# Substitutions in a minibinder against an EfeO-type cupredoxin-like protein

The target is an EfeO-type cupredoxin-like domain-containing protein from Marinomonas, and the binder is a 65-residue helical miniprotein.

Target sequence, possibly one domain of the protein: MPLRNLLLAILFSSACLPAYAERLVLQLTLTPTGFSPKQLTVPANKRIQIKLVNKTQQVAELESYDMKFEKIAVPNGDISVFTGPLKAGKYTFFNDYSDHVTGTVIVKKP

Starting binder sequence: SEYLRMLERILTVVKEIVEGDAELIREMKAFVKEQSKIEPGNLLYIALGELLSKQERKVREAAQQ

Predicted starting complex, target first:
Amino acid sequence: MPLRNLLLAILFSSACLPAYAERLVLQLTLTPTGFSPKQLTVPANKRIQIKLVNKTQQVAELESYDMKFEKIAVPNGDISVFTGPLKAGKYTFFNDYSDHVTGTVIVKKP
Amino acid sequence: SEYLRMLERILTVVKEIVEGDAELIREMKAFVKEQSKIEPGNLLYIALGELLSKQERKVREAAQQ
């Protein structure tokens, strides 16, 4: 086997894998009446990005104890939080700058 | 940037001061939340707010063990 072909194969092999990891992107909006949608449903064992648009005139914080994120969205700002892979179950998130503004992520069984 | 390096140092000091102290975390969080309402785009109060919420979660996790 020519040395050039062996070196190309090694370089090609080492560049693999991370570029093919799946990520699920979810859209979420915060309004004066709360999160929309209030419930997100996703398959198990996926890496998850939640994109939040803060459509209020107040500072908000997208927070979750069981999904382990805390991120502040300024008025009319956009943020992303990252979580998962998650096992099947129900997970909660909330706006820490507001009373009783909550939402859920339902993670379906495989 | 020199501002971001100073911000990181402030956050490190605050983290050390509040670590494991649930009452201090709550008190500082209340102050920072009020400042964020006054100055919504202030990077210091945004970063402190996120740090304090993370520290509060860590205290909750430790209490559940």

The site comprises target strand residues E61, E63, S64, K68, E70, K71 and I72, together with loop residues V59, Y65, V74, P75, D96 and Y97. Binder helix 2 meets target D96 and Y97, and P40 in the following binder loop rests against target V59 and P75. Binder helix 3 lies along the strands, where charged side chains surround the nonpolar I72.

All structures and binding outcomes here come from computation rather than measurement. Each variant makes one substitution in the incumbent, the best design so far, and is compared with it.

## R9E

Predicted binding is greatly reduced by R9E. Neither side chain at this helix 1 position keeps contact with the target, yet binder S36 shifts from target Y97 to V59, and binder P40 loses V59. The charge reversal may act indirectly, but the contacts do not show how.

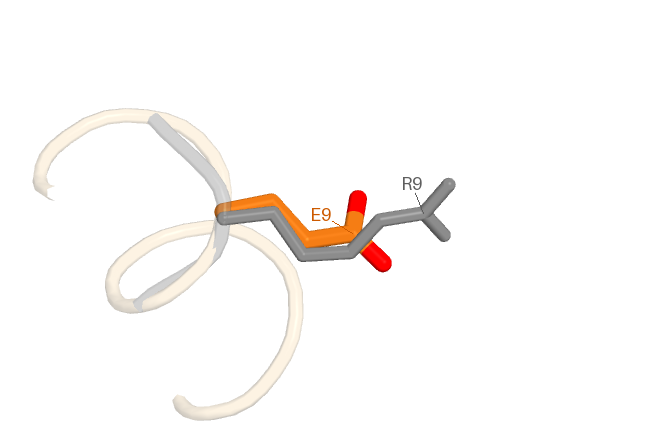
R9E, with the old binder superposed on the new pose, the old side chain in gray and the new in orange; target residues, blue in close-ups, are too distant to appear. The close-ups each come from a single predicted structure, whose polar contacts are dashed; some don't hold up in repeat predictions, and the text doesn't count them.

## R60K

R60K is expected to hurt binding severely. In helix 3, the arginine lies against target Y65 and hydrogen-bonds to it, whereas the lysine variant cannot be placed reliably on the target. Lysine keeps the charge but lacks the flat guanidinium group, so positive charge alone appears insufficient here.

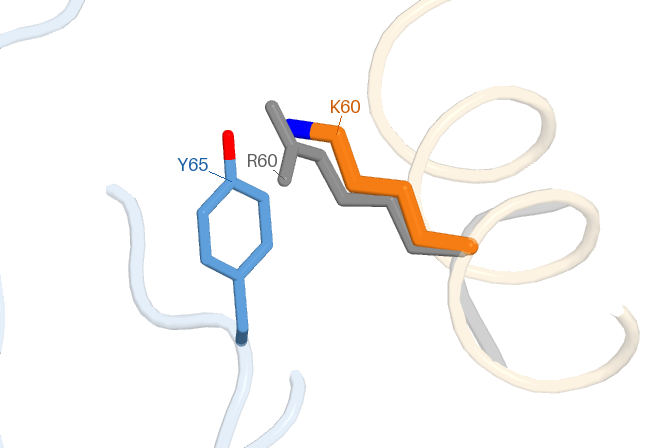
R60K near target Y65, with the variant superposed on the earlier pose.

## I46Y

I46Y is predicted to be very harmful. The isoleucine in helix 3 makes a nonpolar contact with target I72, and with tyrosine in its place the binding geometry becomes uncertain. A longer aromatic side chain ending in a hydroxyl may fit poorly where two compact aliphatic groups meet.

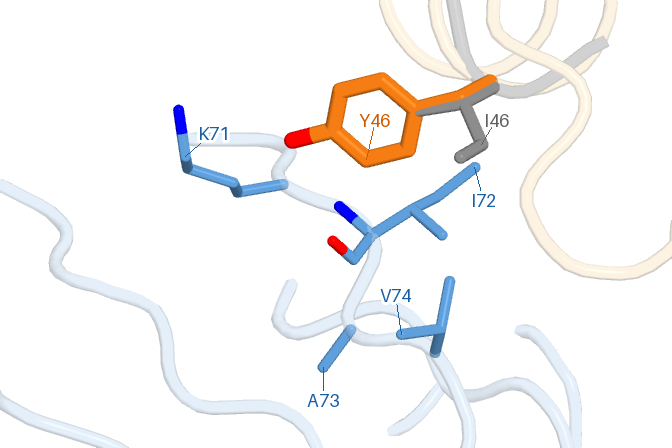
I46Y beside target K71, I72, A73 and V74, with the variant superposed on the earlier pose.

## R60L

With R60L, predicted binding is reduced. Leucine cannot supply the arginine's hydrogen bond to target Y65, and it keeps no stable target contact as the binder adopts a different pose. Contact with the Y65 ring may help set the orientation of helix 3, and a nonpolar side chain does not guarantee that contact.

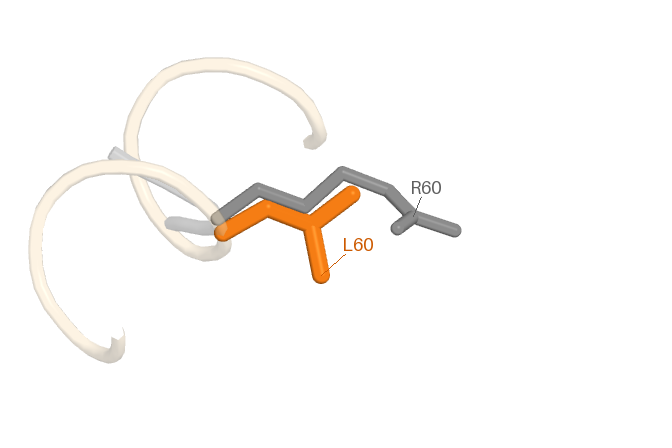
R60L, with the old binder superposed on the new pose and no target residue near enough to appear.

## K54A

K54A sharply reduces predicted binding. The lysine in helix 3 lies against target E70, while the alanine variant has no dependable position on the target. Truncation removes both the long side chain that makes this contact and a positive charge near an acidic residue. Either loss could account for the result.

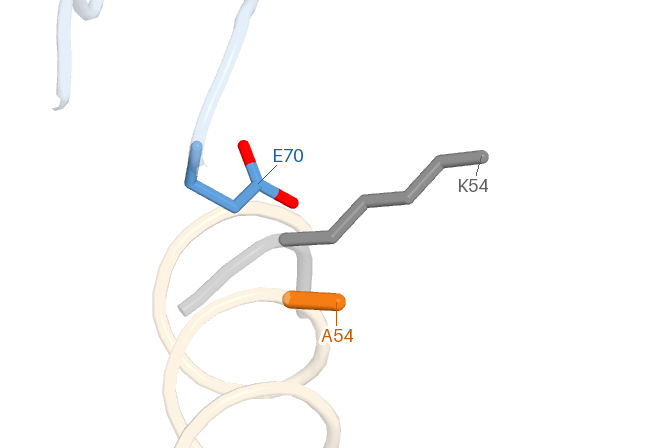
K54A beside target E70.

## K54E

Reversing the charge with K54E is expected to hurt greatly. The complex, in which lysine rests on target E70, is no longer modelled with confidence. Glutamate retains more length than alanine but would bring one carboxylate close to another. Together, the two substitutions suggest that a positive side chain suits this position.

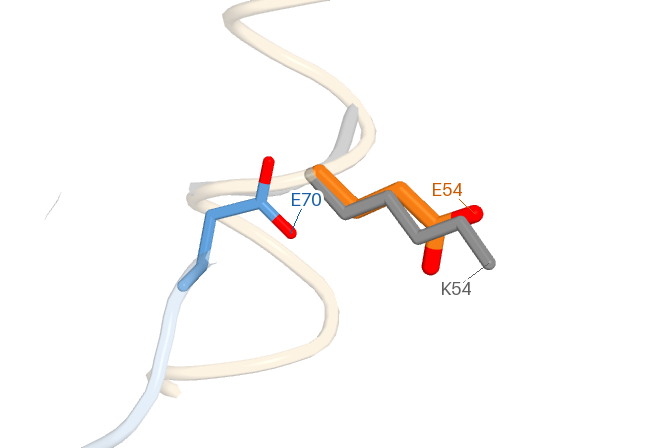
K54E beside target E70, with the variant superposed on the earlier pose.

## E50I

Predicted binding falls steeply with E50I. The glutamate in helix 3 lies across target K71 and I72 and hydrogen-bonds to the I72 backbone; the isoleucine variant finds no well-defined placement. Although I72 has a nonpolar side chain, its backbone is polar. Isoleucine has no side-chain group that can bond to it, which may remove an important anchor.

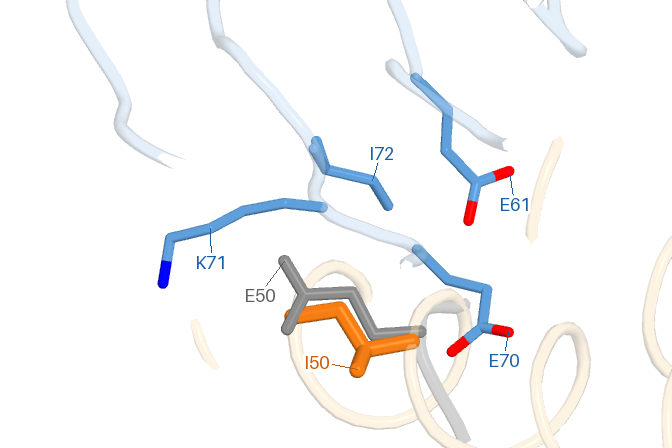
E50I near target E61, E70, K71 and I72, with the variant superposed on the earlier pose.

## L4E

L4E improves predicted binding, and this variant replaces the starting design as the incumbent. Position 4 is in helix 1, where neither leucine nor glutamate has a lasting contact with the target, so the interface does not explain the gain. Glutamate near the amino terminus of a helix can interact favorably with the helix dipole, making an effect on the binder's own fold one possibility.

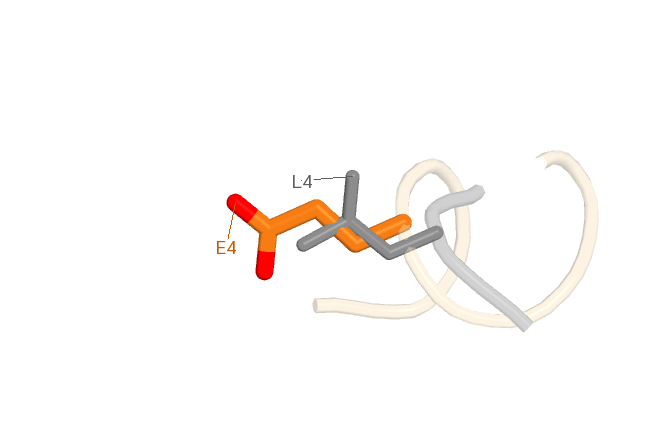
L4E, with no target residue near enough to appear.

## E50L

E50L, made in the new incumbent, is predicted to be very harmful. Glutamate contacts target K71 and I72, but with leucine the binder's placement is unreliable. Leucine generally suits a helix better than isoleucine does, yet both fare badly here. Their shared inability to hydrogen-bond to the I72 backbone is therefore a likelier cause than helix preference.

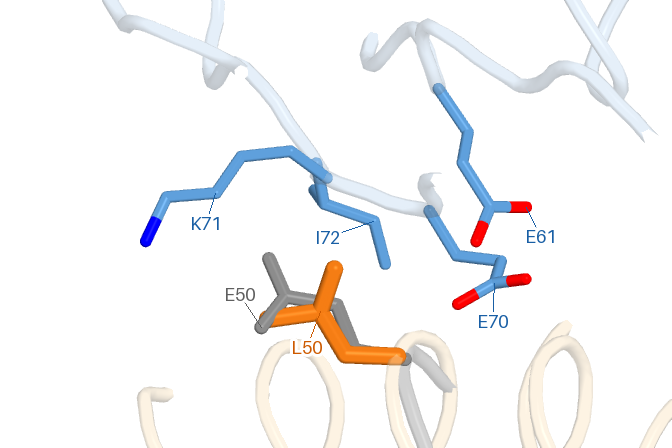
E50L near target E61, E70, K71 and I72, with the variant superposed on the earlier pose.

## G49I

With G49I, predicted binding is strongly reduced. The glycine in helix 3 only grazes target E61 and I72, and the isoleucine variant yields no convincing complex. A position with little contact does not necessarily have room to spare. The absence of a side chain may let the helix approach the strands closely, and a branched group could obstruct that approach.

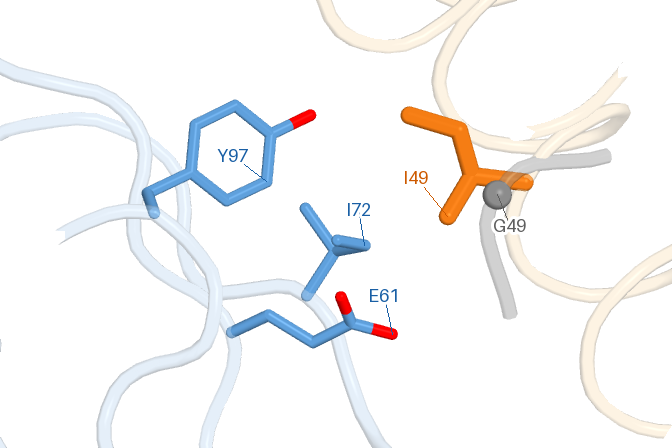
G49I near target E61, I72 and Y97.

## E61D

The binder substitution E61D is expected to hurt. Both glutamate and aspartate, near the end of helix 3, form a salt bridge with target K68. Aspartate is shorter by one methylene group and might make the pairing with less favorable geometry, but the contacts themselves reveal no reason for the decline.

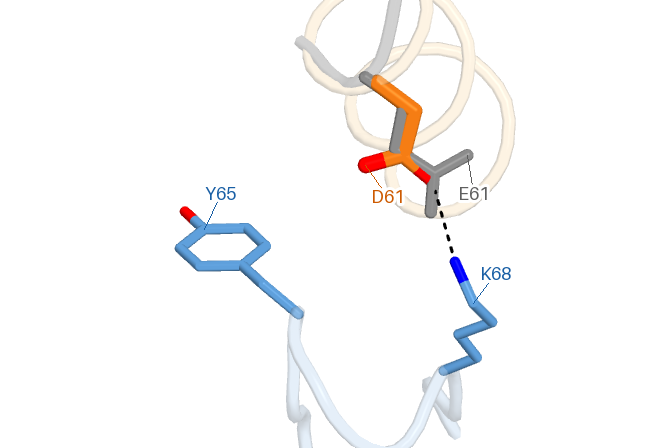
Binder substitution E61D near target Y65 and K68.

## Y45R

A large reduction in predicted binding follows Y45R. The tyrosine, early in helix 3, makes only glancing contact with target I72, yet the arginine variant cannot be positioned with confidence. So small a contact does not readily explain the effect. The aromatic ring may support the binder's local structure, or a charge may be unwelcome beside this nonpolar part of the site.

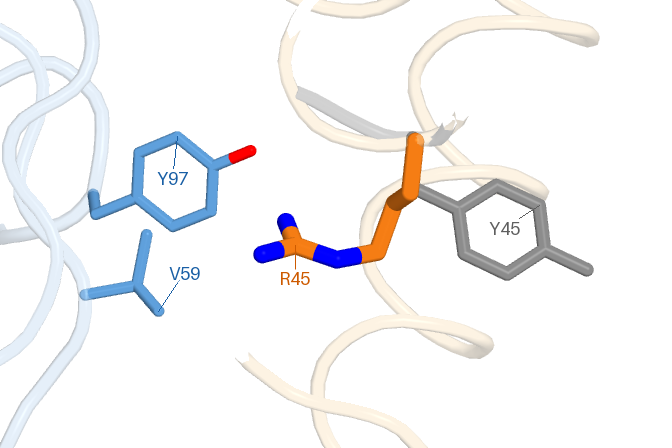
Y45R near target V59 and Y97, with the variant superposed on the earlier pose.

## E50A

E50A is predicted to be highly harmful. Where glutamate presses against target K71 and I72 and bonds to the I72 backbone, alanine merely brushes target V59 and I72, and the binder sits differently. Alanine is small, so excess bulk cannot explain all the results at position 50. Loss of the carboxylate and its hydrogen bond is consistent with isoleucine, leucine and alanine alike.

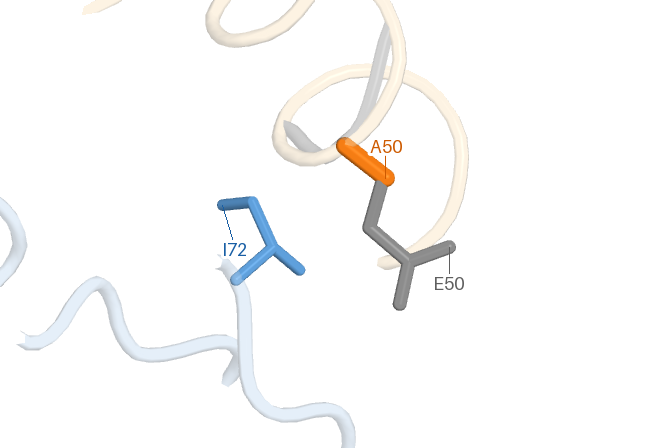
E50A near target I72, with the old binder superposed on the new pose.

## K54R

K54R is expected to help, and it joins L4E in the incumbent. Arginine lies against target E70 as lysine does, with no new partner to account for the gain. Its longer reach and broader charged group may complement the glutamate better. This reading agrees with the alanine and glutamate variants, both of which give up the positive charge.

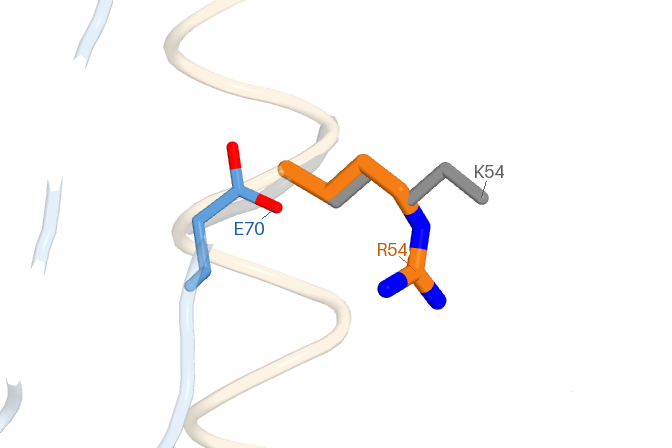
K54R beside target E70.

## S36L

Predicted binding is improved by S36L, which is carried forward with L4E and K54R. The serine in helix 2 touches target Y97, whereas leucine settles against target V59, next to binder P40. Binder K37 also loses a contact with Y97. The added nonpolar packing on the valine plausibly outweighs what is given up at the tyrosine.

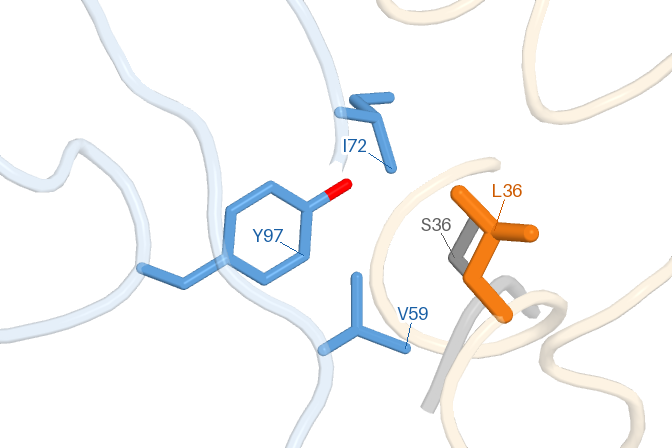
S36L near target V59, I72 and Y97.

## R57V

R57V greatly reduces predicted binding. The arginine in helix 3 spans target Y65 and K68 and forms a salt bridge with target E70; the short, neutral valine retains only Y65. Binder R54 gains a salt bridge to E70, but this does not compensate. The value of R57 probably lies in combining charge with enough length to engage several target residues at once.

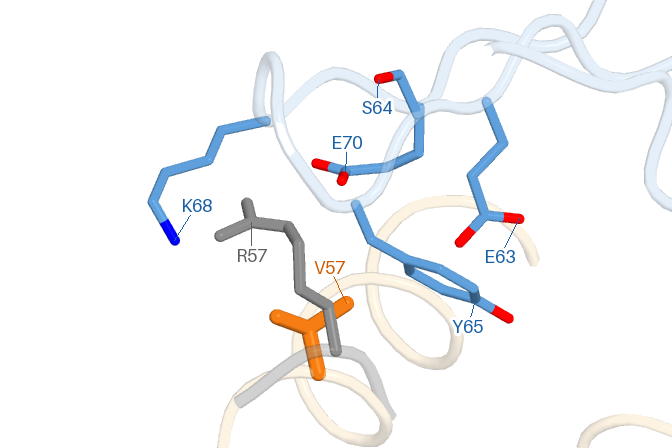
R57V near target E63, S64, Y65, K68 and E70.

## L36K

L36K is expected to hurt binding badly. The leucine's contact with target V59 disappears, lysine finds no consistent partner, and the binder takes another pose. Placing an ammonium group against valine would cost hydration without providing an opposite charge. The order of leucine, then serine, then lysine suggests a preference for nonpolar character at position 36.

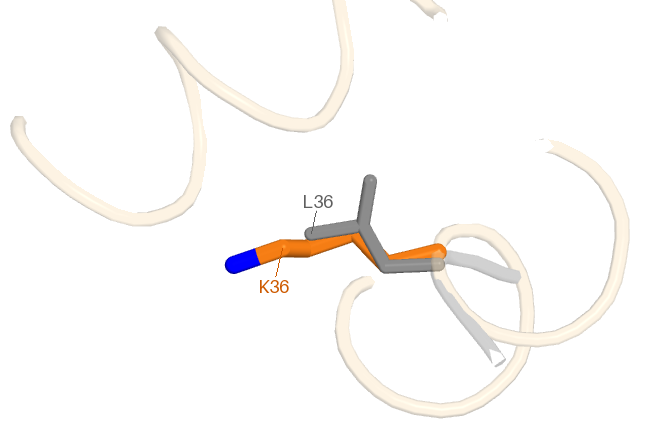
L36K, with the old binder superposed on the new pose and no target residue near enough to appear.

## R60I

Predicted binding is essentially unchanged by R60I, so the incumbent keeps its arginine. In this incumbent, R60 rests on target Y65 without the earlier hydrogen bond, and isoleucine preserves that contact. Elsewhere, binder R54 gains a salt bridge with target E70, while binder P40 loses target V59. Covering the Y65 ring may be sufficient here, something the leucine variant does not achieve. However, R60K and R60L are made in the starting design, so the difference could reflect the surrounding sequence as well as side-chain shape.

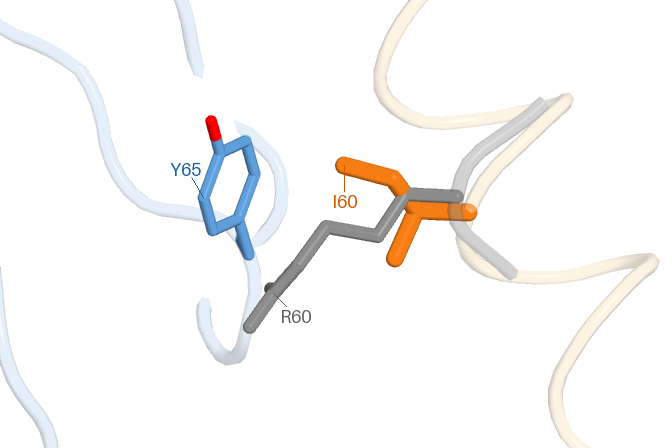
R60I beside target Y65.

## K33H

K33H is predicted to be harmless, but it offers no clear gain and is not retained. The lysine in helix 2 forms a salt bridge with target D96, hydrogen-bonds to its backbone and lies against target Y97. Histidine keeps only the Y97 contact, and binder P40 loses target V59. The bonds from position 33 to D96 thus appear dispensable, perhaps because binder K29 also pairs with that aspartate.

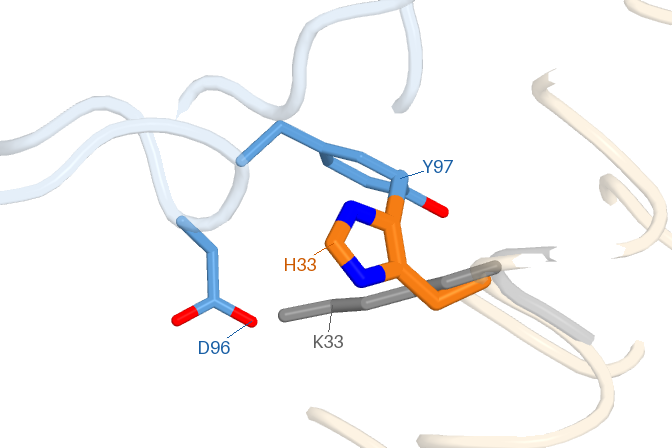
K33H beside target D96 and Y97.

## The design with L4E, S36L and K54R

The best design overall carries L4E, S36L and K54R. Its predicted binding is greatly improved over the starting design, and its interface is modelled with confidence.

Final binder sequence: SEYERMLERILTVVKEIVEGDAELIREMKAFVKEQLKIEPGNLLYIALGELLSRQERKVREAAQQ

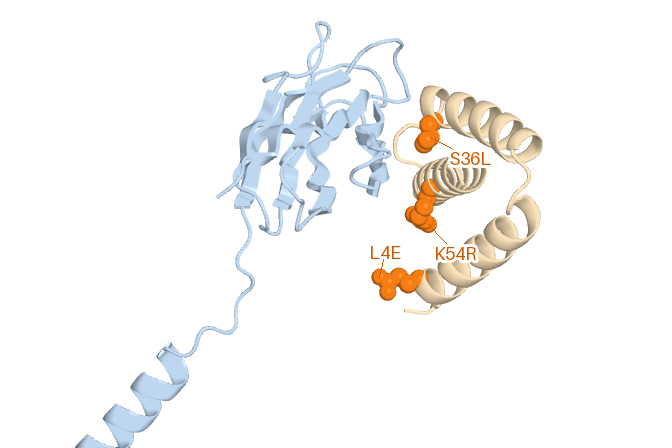
The final complex, with the target in pale blue, the binder in pale orange and the side chains introduced by L4E, S36L and K54R as orange spheres.

## What the target favors in a binder

The predictions favor a helix held closely against the target strands. Binder position 50 is best served by glutamate, which bonds to the target I72 backbone, and positions 54 and 57 by arginines around target E70. Near target I72, the favored binder residues are isoleucine at 46, glycine at 49 and tyrosine at 45. Leucine at binder position 36 adds a nonpolar contact with target V59, alongside binder P40.

Other positions appear more flexible. In the final background, binder position 60 accepts arginine or isoleucine against target Y65, and position 33 accepts lysine or histidine against target Y97. Binder K29 and P40 make interface contacts, but their tolerance is untested. Glutamate is favored over leucine at binder position 4 and over aspartate at 61, for reasons the contacts leave open.

The predictions argue against aliphatic replacements at binder position 50, added bulk at 46 or 49, and loss of the long positive side chains at 54 or 57. They also disfavor positive charge at 36 or 45, charge reversal at 9 and, at least in the starting background, lysine or leucine at 60.